Client: My target is a bacterial N-acetyltransferase: MEWTHNDYTLTDDPDRIDFAELCSLLWGTYWAETRGREVIERSVRRSLSFALLRGGKLAGFARVVTDAATVGYLCDFVIGEAHRGAGIGQWMLTQILAHPDLRGCRIDLFTRDTQEFYKPFGFGPHKFTSMVRYPPRETRDESEA

The starting minibinder is: SVEEELYEVLEEFAKDNAEFKEMVLESAKDDPQVQEVYISFMKNLIEQGMSSSEFVSLGNKLQ

Consultant: Every structure and outcome here reflects a computed view of the interface rather than a lab measurement.

Client: How's binding affected by Q33A/Q48M?

Consultant: Positively, by prediction, so this becomes the running best. In the binder's third helix, Ala33 keeps glutamine's contact with target Ala98. Met48 grazes target Pro120, where Gln48 had no steady partner. Binder Asn44 also gains Pro120, while Glu26 loses its hydrogen bond to target His5. Extra packing around the proline may help, but neither change is isolated.

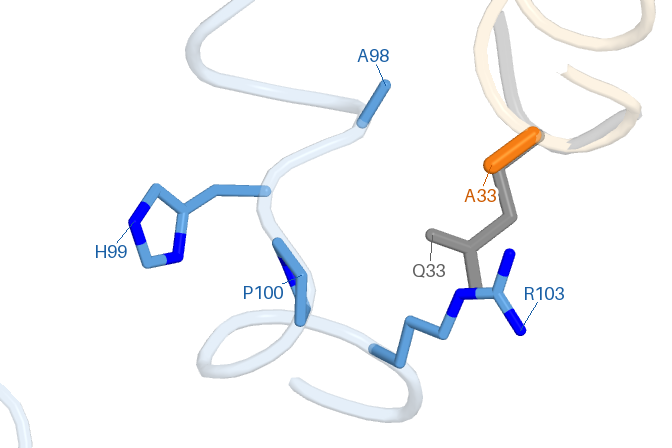
Q33A near target Ala98 and His99, with the old side chain gray, the new one orange and target residues blue. Throughout, dashed lines are the polar contacts of just the one model drawn; the text goes by what most predictions agree on, which may be fewer bonds.

Client: Is binding lost with V34L/F55Y/N60Q?

Consultant: Yes, predicted binding declines sharply, and the binder cannot be placed reliably. In the running best, Val34 touches target Ala98, Phe55 lies against target Gln90, Pro120 and Phe121, and Asn60 hydrogen-bonds to the backbone of target Gly85. All the replacements are larger, so crowding is plausible.

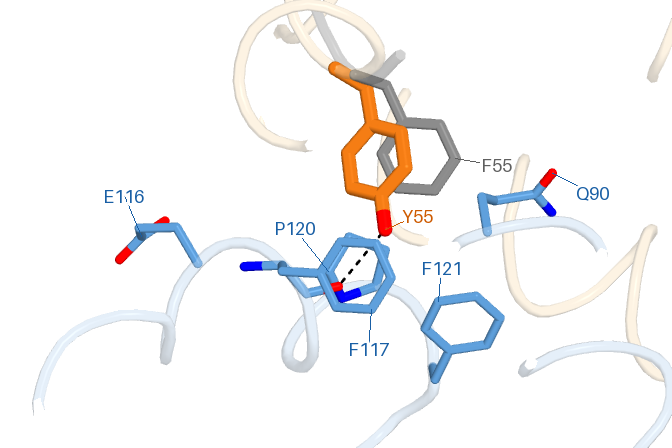
F55Y beside target Gln90, Pro120 and Phe121.

Client: Would ordering L62I give me a better binder than I have now?

Consultant: No, an equivalent binder is predicted, so Leu62 stays. In the binder's tail, either isomer rests against target Phe77, Ile79 and Phe117 and hydrogen-bonds through its backbone to target Arg84. This greasy patch seems to accept both shapes.

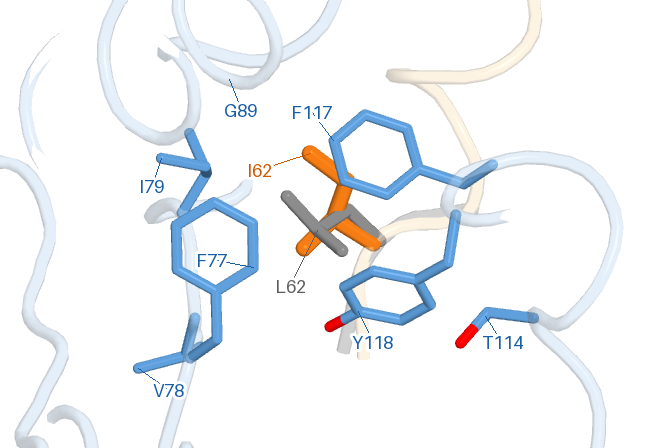
L62I among target Phe77, Ile79 and Phe117.

Client: Estimate whether V37Y/Q63Y improves, impairs, or maintains binding.

Consultant: Likely impairs, with no dependable arrangement predicted. Binder Val37 normally nestles against Thr94, Leu97 and Ala98 on a target helix, where tyrosine may be too large. The terminal Gln63 touches target Thr29 and Trp31 and hydrogen-bonds to the backbone of Gly28. This candidate alone cannot separate the two changes.

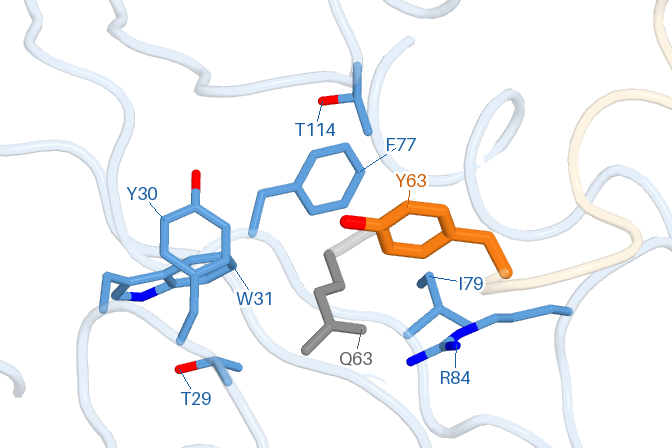
Q63Y laid onto the earlier design's pose, near target Thr29, Tyr30 and Trp31.

Client: How's binding affected by V34Y/V37W/L45I?

Consultant: Very negatively, in a prediction that yields no trustworthy placement. These third-helix positions ordinarily meet the target, the valines around its Ala98 and Leu45 at its Pro120. Large aromatic rings could force the helices apart, though the isoleucine may also contribute.

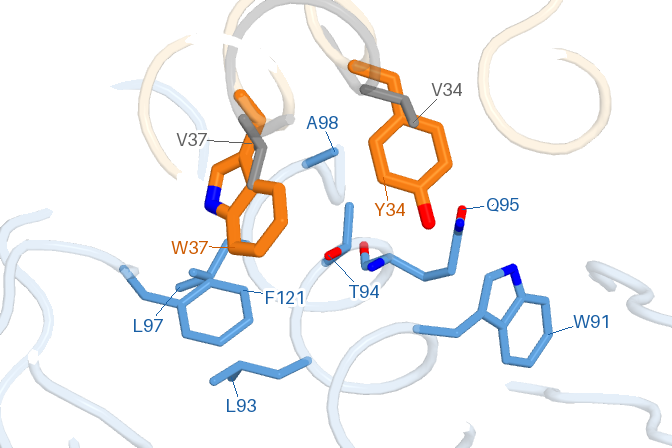
V37W and V34Y laid onto the earlier design's pose, near target Thr94, Leu97 and Ala98.

Client: Is binding lost with V34T/Q63Y?

Consultant: No, it's predicted to be preserved, and the running best stands. Tyr63 leaves glutamine's site for target Phe77, Ile79 and Phe117, hydrogen-bonding to target Thr114 and Tyr118. But Thr34 only brushes the target helix, and binder Met23 and Ala33 lose target Trp91 and Ala98, respectively. Gains and losses may cancel. Since Q63Y is tolerated here, V37Y looks the likelier cause of the earlier decline.

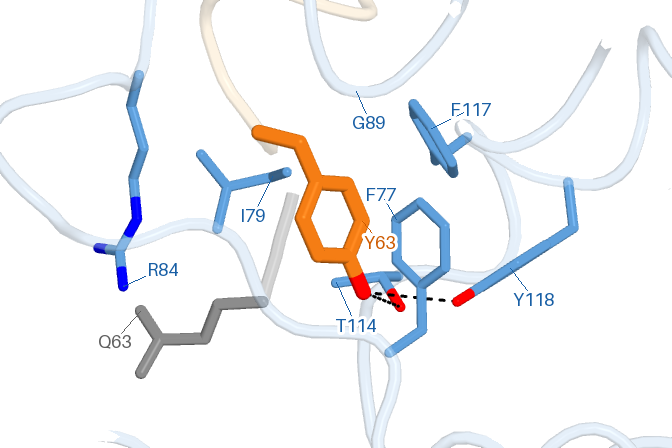
Q63Y near target Phe77, Thr114 and Tyr118, with the old binder laid onto the new pose.

Client: Would ordering M23N/S40W give me a better binder?

Consultant: No, a worse one is expected. Met23, in the binder's second helix, touches target His5 and Trp91, whereas the shorter, polar asparagine keeps only His5. Trp40 covers target Pro120, Phe121 and Gly122, where serine just skimmed the proline, but binder Ala33 and Asn44 lose their packing. The added ring apparently cannot make up for those losses.

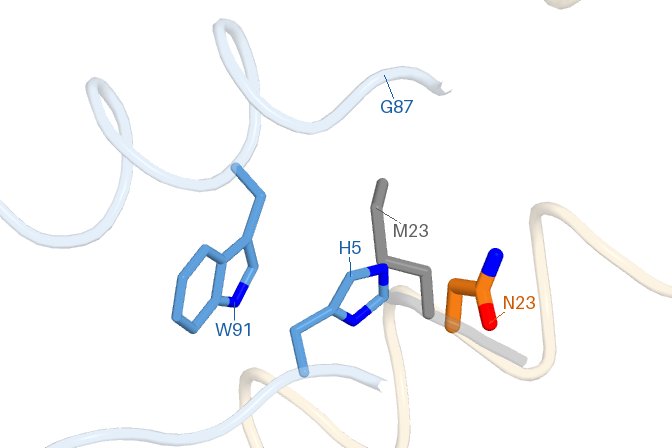
M23N beside target His5, Gly87 and Trp91.

Client: Estimate whether F41A improves, impairs, or maintains binding.

Consultant: Likely improves, by a large predicted margin, making this the running best. Phe41, in the third helix, touches target Pro120 and Phe121. Alanine keeps only Phe121, but binder Val37 now reaches that ring too, while Gln63 loses its hydrogen bond to target Gly28. I infer that the bulky phenylalanine keeps the helix from seating comfortably.

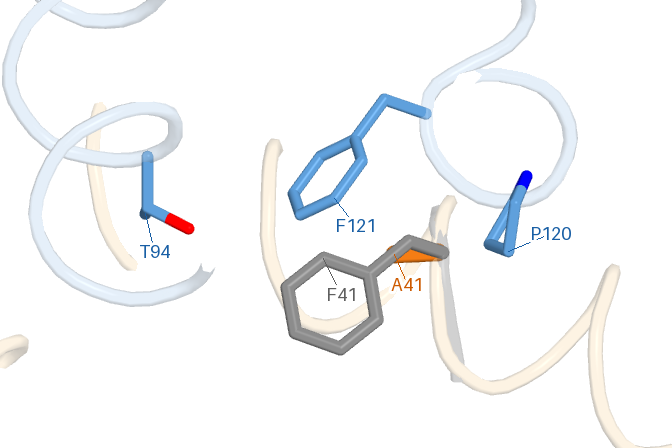
F41A facing target Thr94, Pro120 and Phe121.

Client: How's binding affected by L58A/L62V?

Consultant: Negatively, according to the prediction. Leu58, in the binder's fourth helix, leans on target Glu116 and Phe117, which alanine hardly reaches. Val62 retains leucine's contacts with target Phe77 and Phe117, so suspicion falls mainly on position 58.

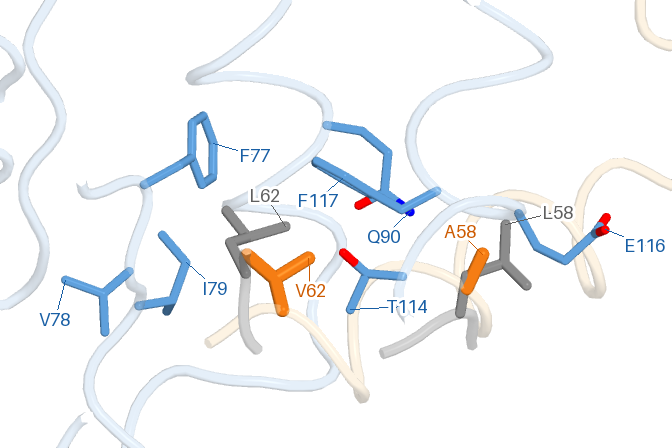
L62V and L58A near target Phe77, Glu116 and Phe117.

Client: Is binding lost with E54Q?

Consultant: No, it's preserved in the model, and the change isn't carried forward. Neither glutamate nor glutamine at this fourth-helix position makes lasting contact with the target, so the charge seems unimportant.

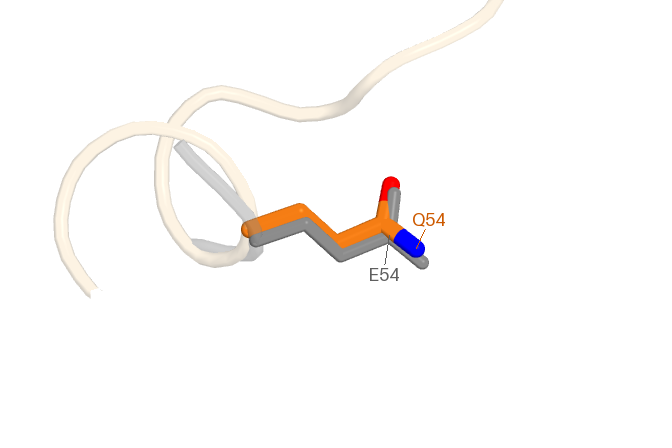
E54Q, with no target residue close enough to draw.

Client: Would ordering L58A alone give me a better binder?

Consultant: No, a worse binder is predicted. Trimming leucine to a methyl group leaves only glancing contact with target Gln90, Glu116 and Phe117. This isolates the change and suggests that the position needs enough nonpolar reach to cover the target's phenylalanine.

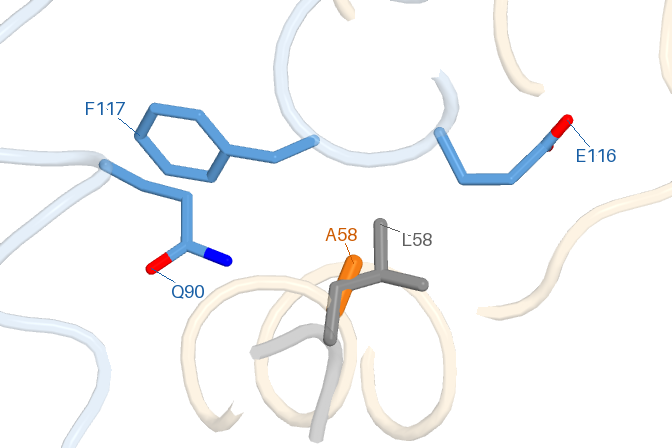
L58A opposite target Gln90, Glu116 and Phe117.

Client: Estimate whether F55N/L62Y/Q63I improves, impairs, or maintains binding.

Consultant: Likely impairs, as modelled. Asn55 keeps the backbone hydrogen bond to target Gln90 but loses the ring's packing on Gln90, Pro120 and Phe121. The tail rearranges: Tyr62 moves to target Thr29, Tyr30 and Trp31, while Ile63 takes over target Phe77 and Phe117. Binder Lys61 also approaches the like-charged target Arg112. Lost packing and repulsion could both contribute.

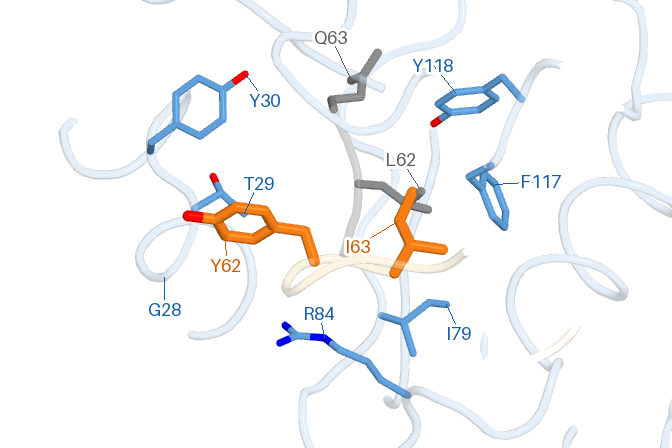
Q63I and L62Y near target Thr29, Tyr30 and Phe117, with the old binder laid onto the new pose.

Client: How's binding affected by V37N/Y38S?

Consultant: Negatively, with a large predicted drop and no reliable docking. In the running best, Val37 meets target Thr94, Leu97, Ala98 and Phe121, and binder Tyr38 also rests on Thr94. Small polar replacements probably strip away the surface that holds the third helix against this largely nonpolar patch.

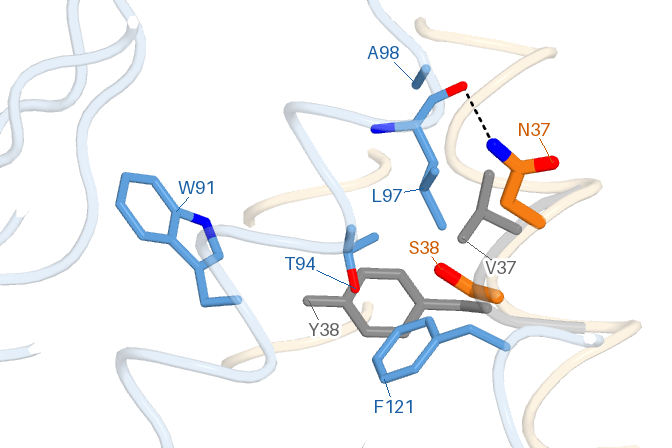
V37N and Y38S near target Thr94, Leu97 and Phe121.

Client: Is binding lost with E8S/L58A/L62I?

Consultant: Yes, computed binding declines. Position 8, in the binder's first helix, has no steady partner either way. Ile62 adds contacts with target Val78, Ile79 and Thr114 and a backbone hydrogen bond to Arg84. These apparently fail to offset Ala58's faint contact with target Glu116 and Phe117.

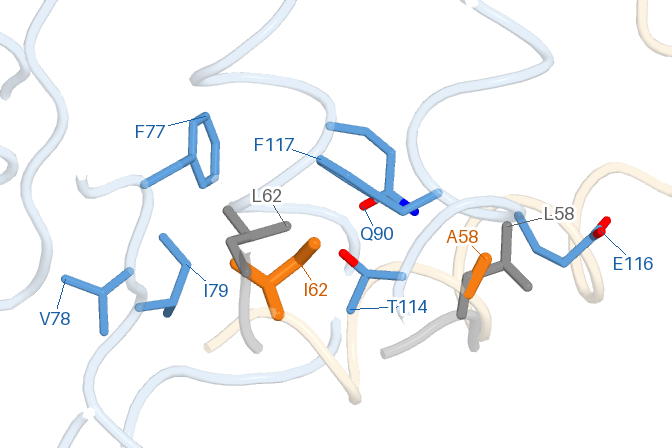
L62I and L58A beside target Val78, Ile79 and Phe117.

Client: Would ordering Y38T/F55L give me a better binder?

Consultant: No, a far worse one is predicted, with its position on the target uncertain. The changes remove the rings that lie on target Thr94 and on target Gln90, Pro120 and Phe121. Smaller side chains may not cover those surfaces, though I can't apportion the loss.

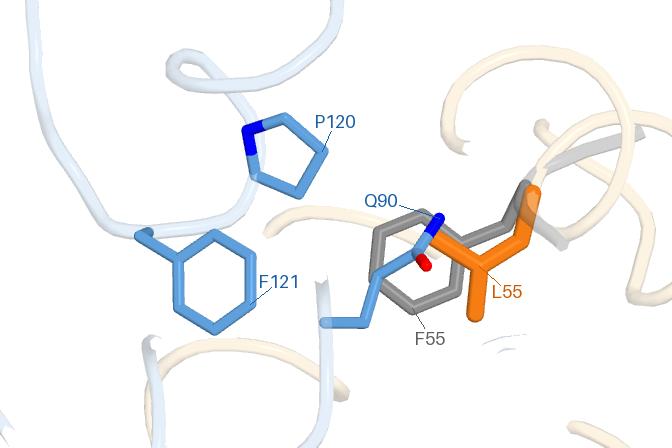
F55L near target Gln90, Pro120 and Phe121.

Client: Estimate whether E11D/L58A/L62I improves, impairs, or maintains binding.

Consultant: Likely impairs, the prediction says. Neither acid at first-helix position 11 engages the target. Ile62 gains target Ile79 and Thr114, and binder Gln63 trades target Trp31 for Gly28 and Thr29. Ala58 again scarcely reaches target Glu116 and Phe117, the probable cause, since that change hurts by itself.

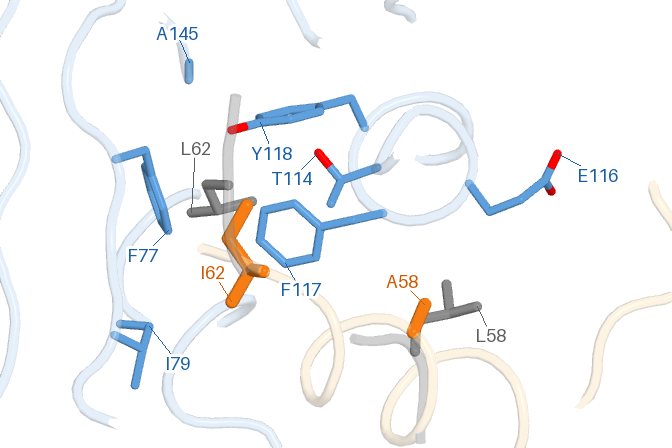
L62I and L58A near target Ile79, Thr114 and Glu116.

Client: How's binding affected by S40E/L45A/L62V?

Consultant: Positively in the model, and this becomes the running best. Glu40 skims target Pro120, Phe121 and Gly122, and Ala45 touches that proline more lightly than leucine did. Val62 keeps target Phe117 and swaps Phe77 for Val78. Meanwhile, binder Met23, Ala41 and Met48 gain target Gly87, Pro120 and Lys119, respectively. Less bulk may let neighbors settle closer, but no single change can take the credit.

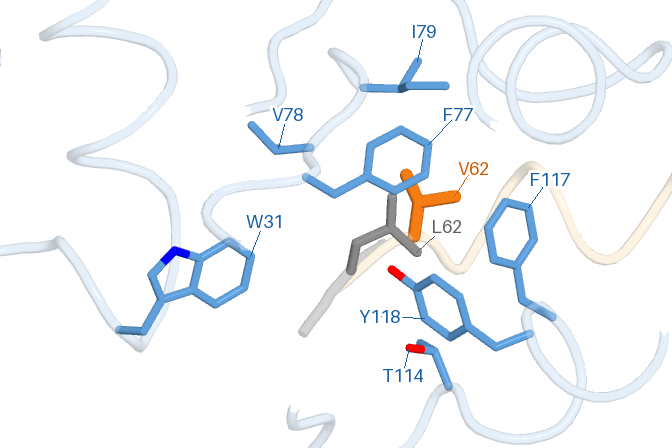
L62V among target Phe77, Val78 and Phe117.

Client: Is binding lost with F55Y/N60L/Q63M?

Consultant: Yes, predicted binding declines steeply. Tyr55 keeps target Gln90 and Pro120 but loses Phe121. Leu60 gives up asparagine's hydrogen bond to the backbone of target Gly85, though its own backbone bonds to target Arg84. Met63 retains target Trp31 and reaches Ala145, but loses the hydrogen bond to target Phe110's backbone. Both the added hydroxyl and the missing amides could matter.

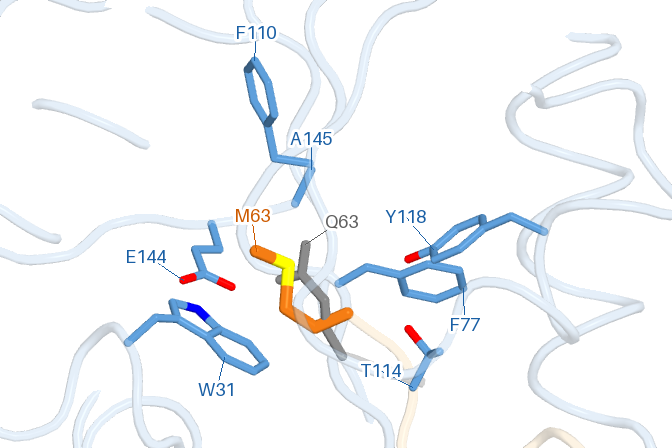
Q63M near target Trp31, Phe110 and Ala145.

Client: Which design is best overall?

Consultant: The one carrying Q33A/S40E/F41A/L45A/Q48M/L62V, predicted to be far better than the start, with a confidently modelled interface: SVEEELYEVLEEFAKDNAEFKEMVLESAKDDPAVQEVYIEAMKNAIEMGMSSSEFVSLGNKVQ

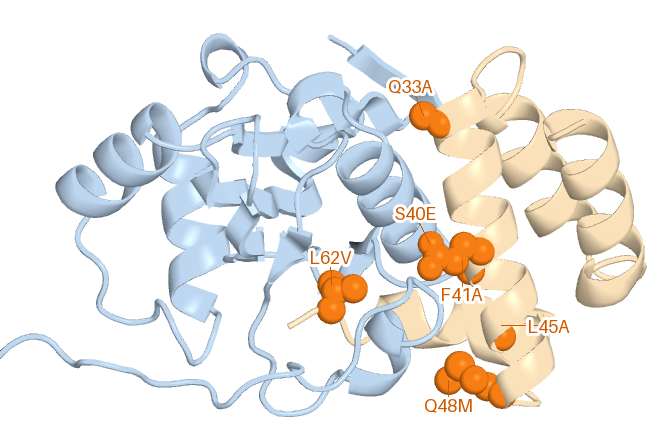
The final complex, with the target pale blue, the binder pale orange and side chains that differ from the start as orange spheres.

Client: What does this target want from a binder?

Consultant: The predictions favor a compact, mostly nonpolar third-helix face against target Thr94, Leu97, Ala98, Pro120 and Phe121. Alanine at binder position 41 has the clearest support. Val37 and Tyr38 look worth keeping, while Ala33, Glu40, Ala45 and Met48 are supported only in combinations.

Elsewhere they favor reach: Leu58 on target Glu116 and Phe117, Phe55 on target Gln90, Pro120 and Phe121, and probably Met23 on target His5 and Trp91. Position 62 accepts leucine, isoleucine or valine beside target Phe117. Asn60 supplies an amide for the backbone of target Gly85, and position 63 appears to tolerate glutamine or tyrosine.

They argue against shortening Leu58 to alanine. Less certainly, because those changes come in groups, they also disfavor aromatic or polar replacements for Val37, extra bulk at Val34, and substitutes for Tyr38, Phe55 or Asn60.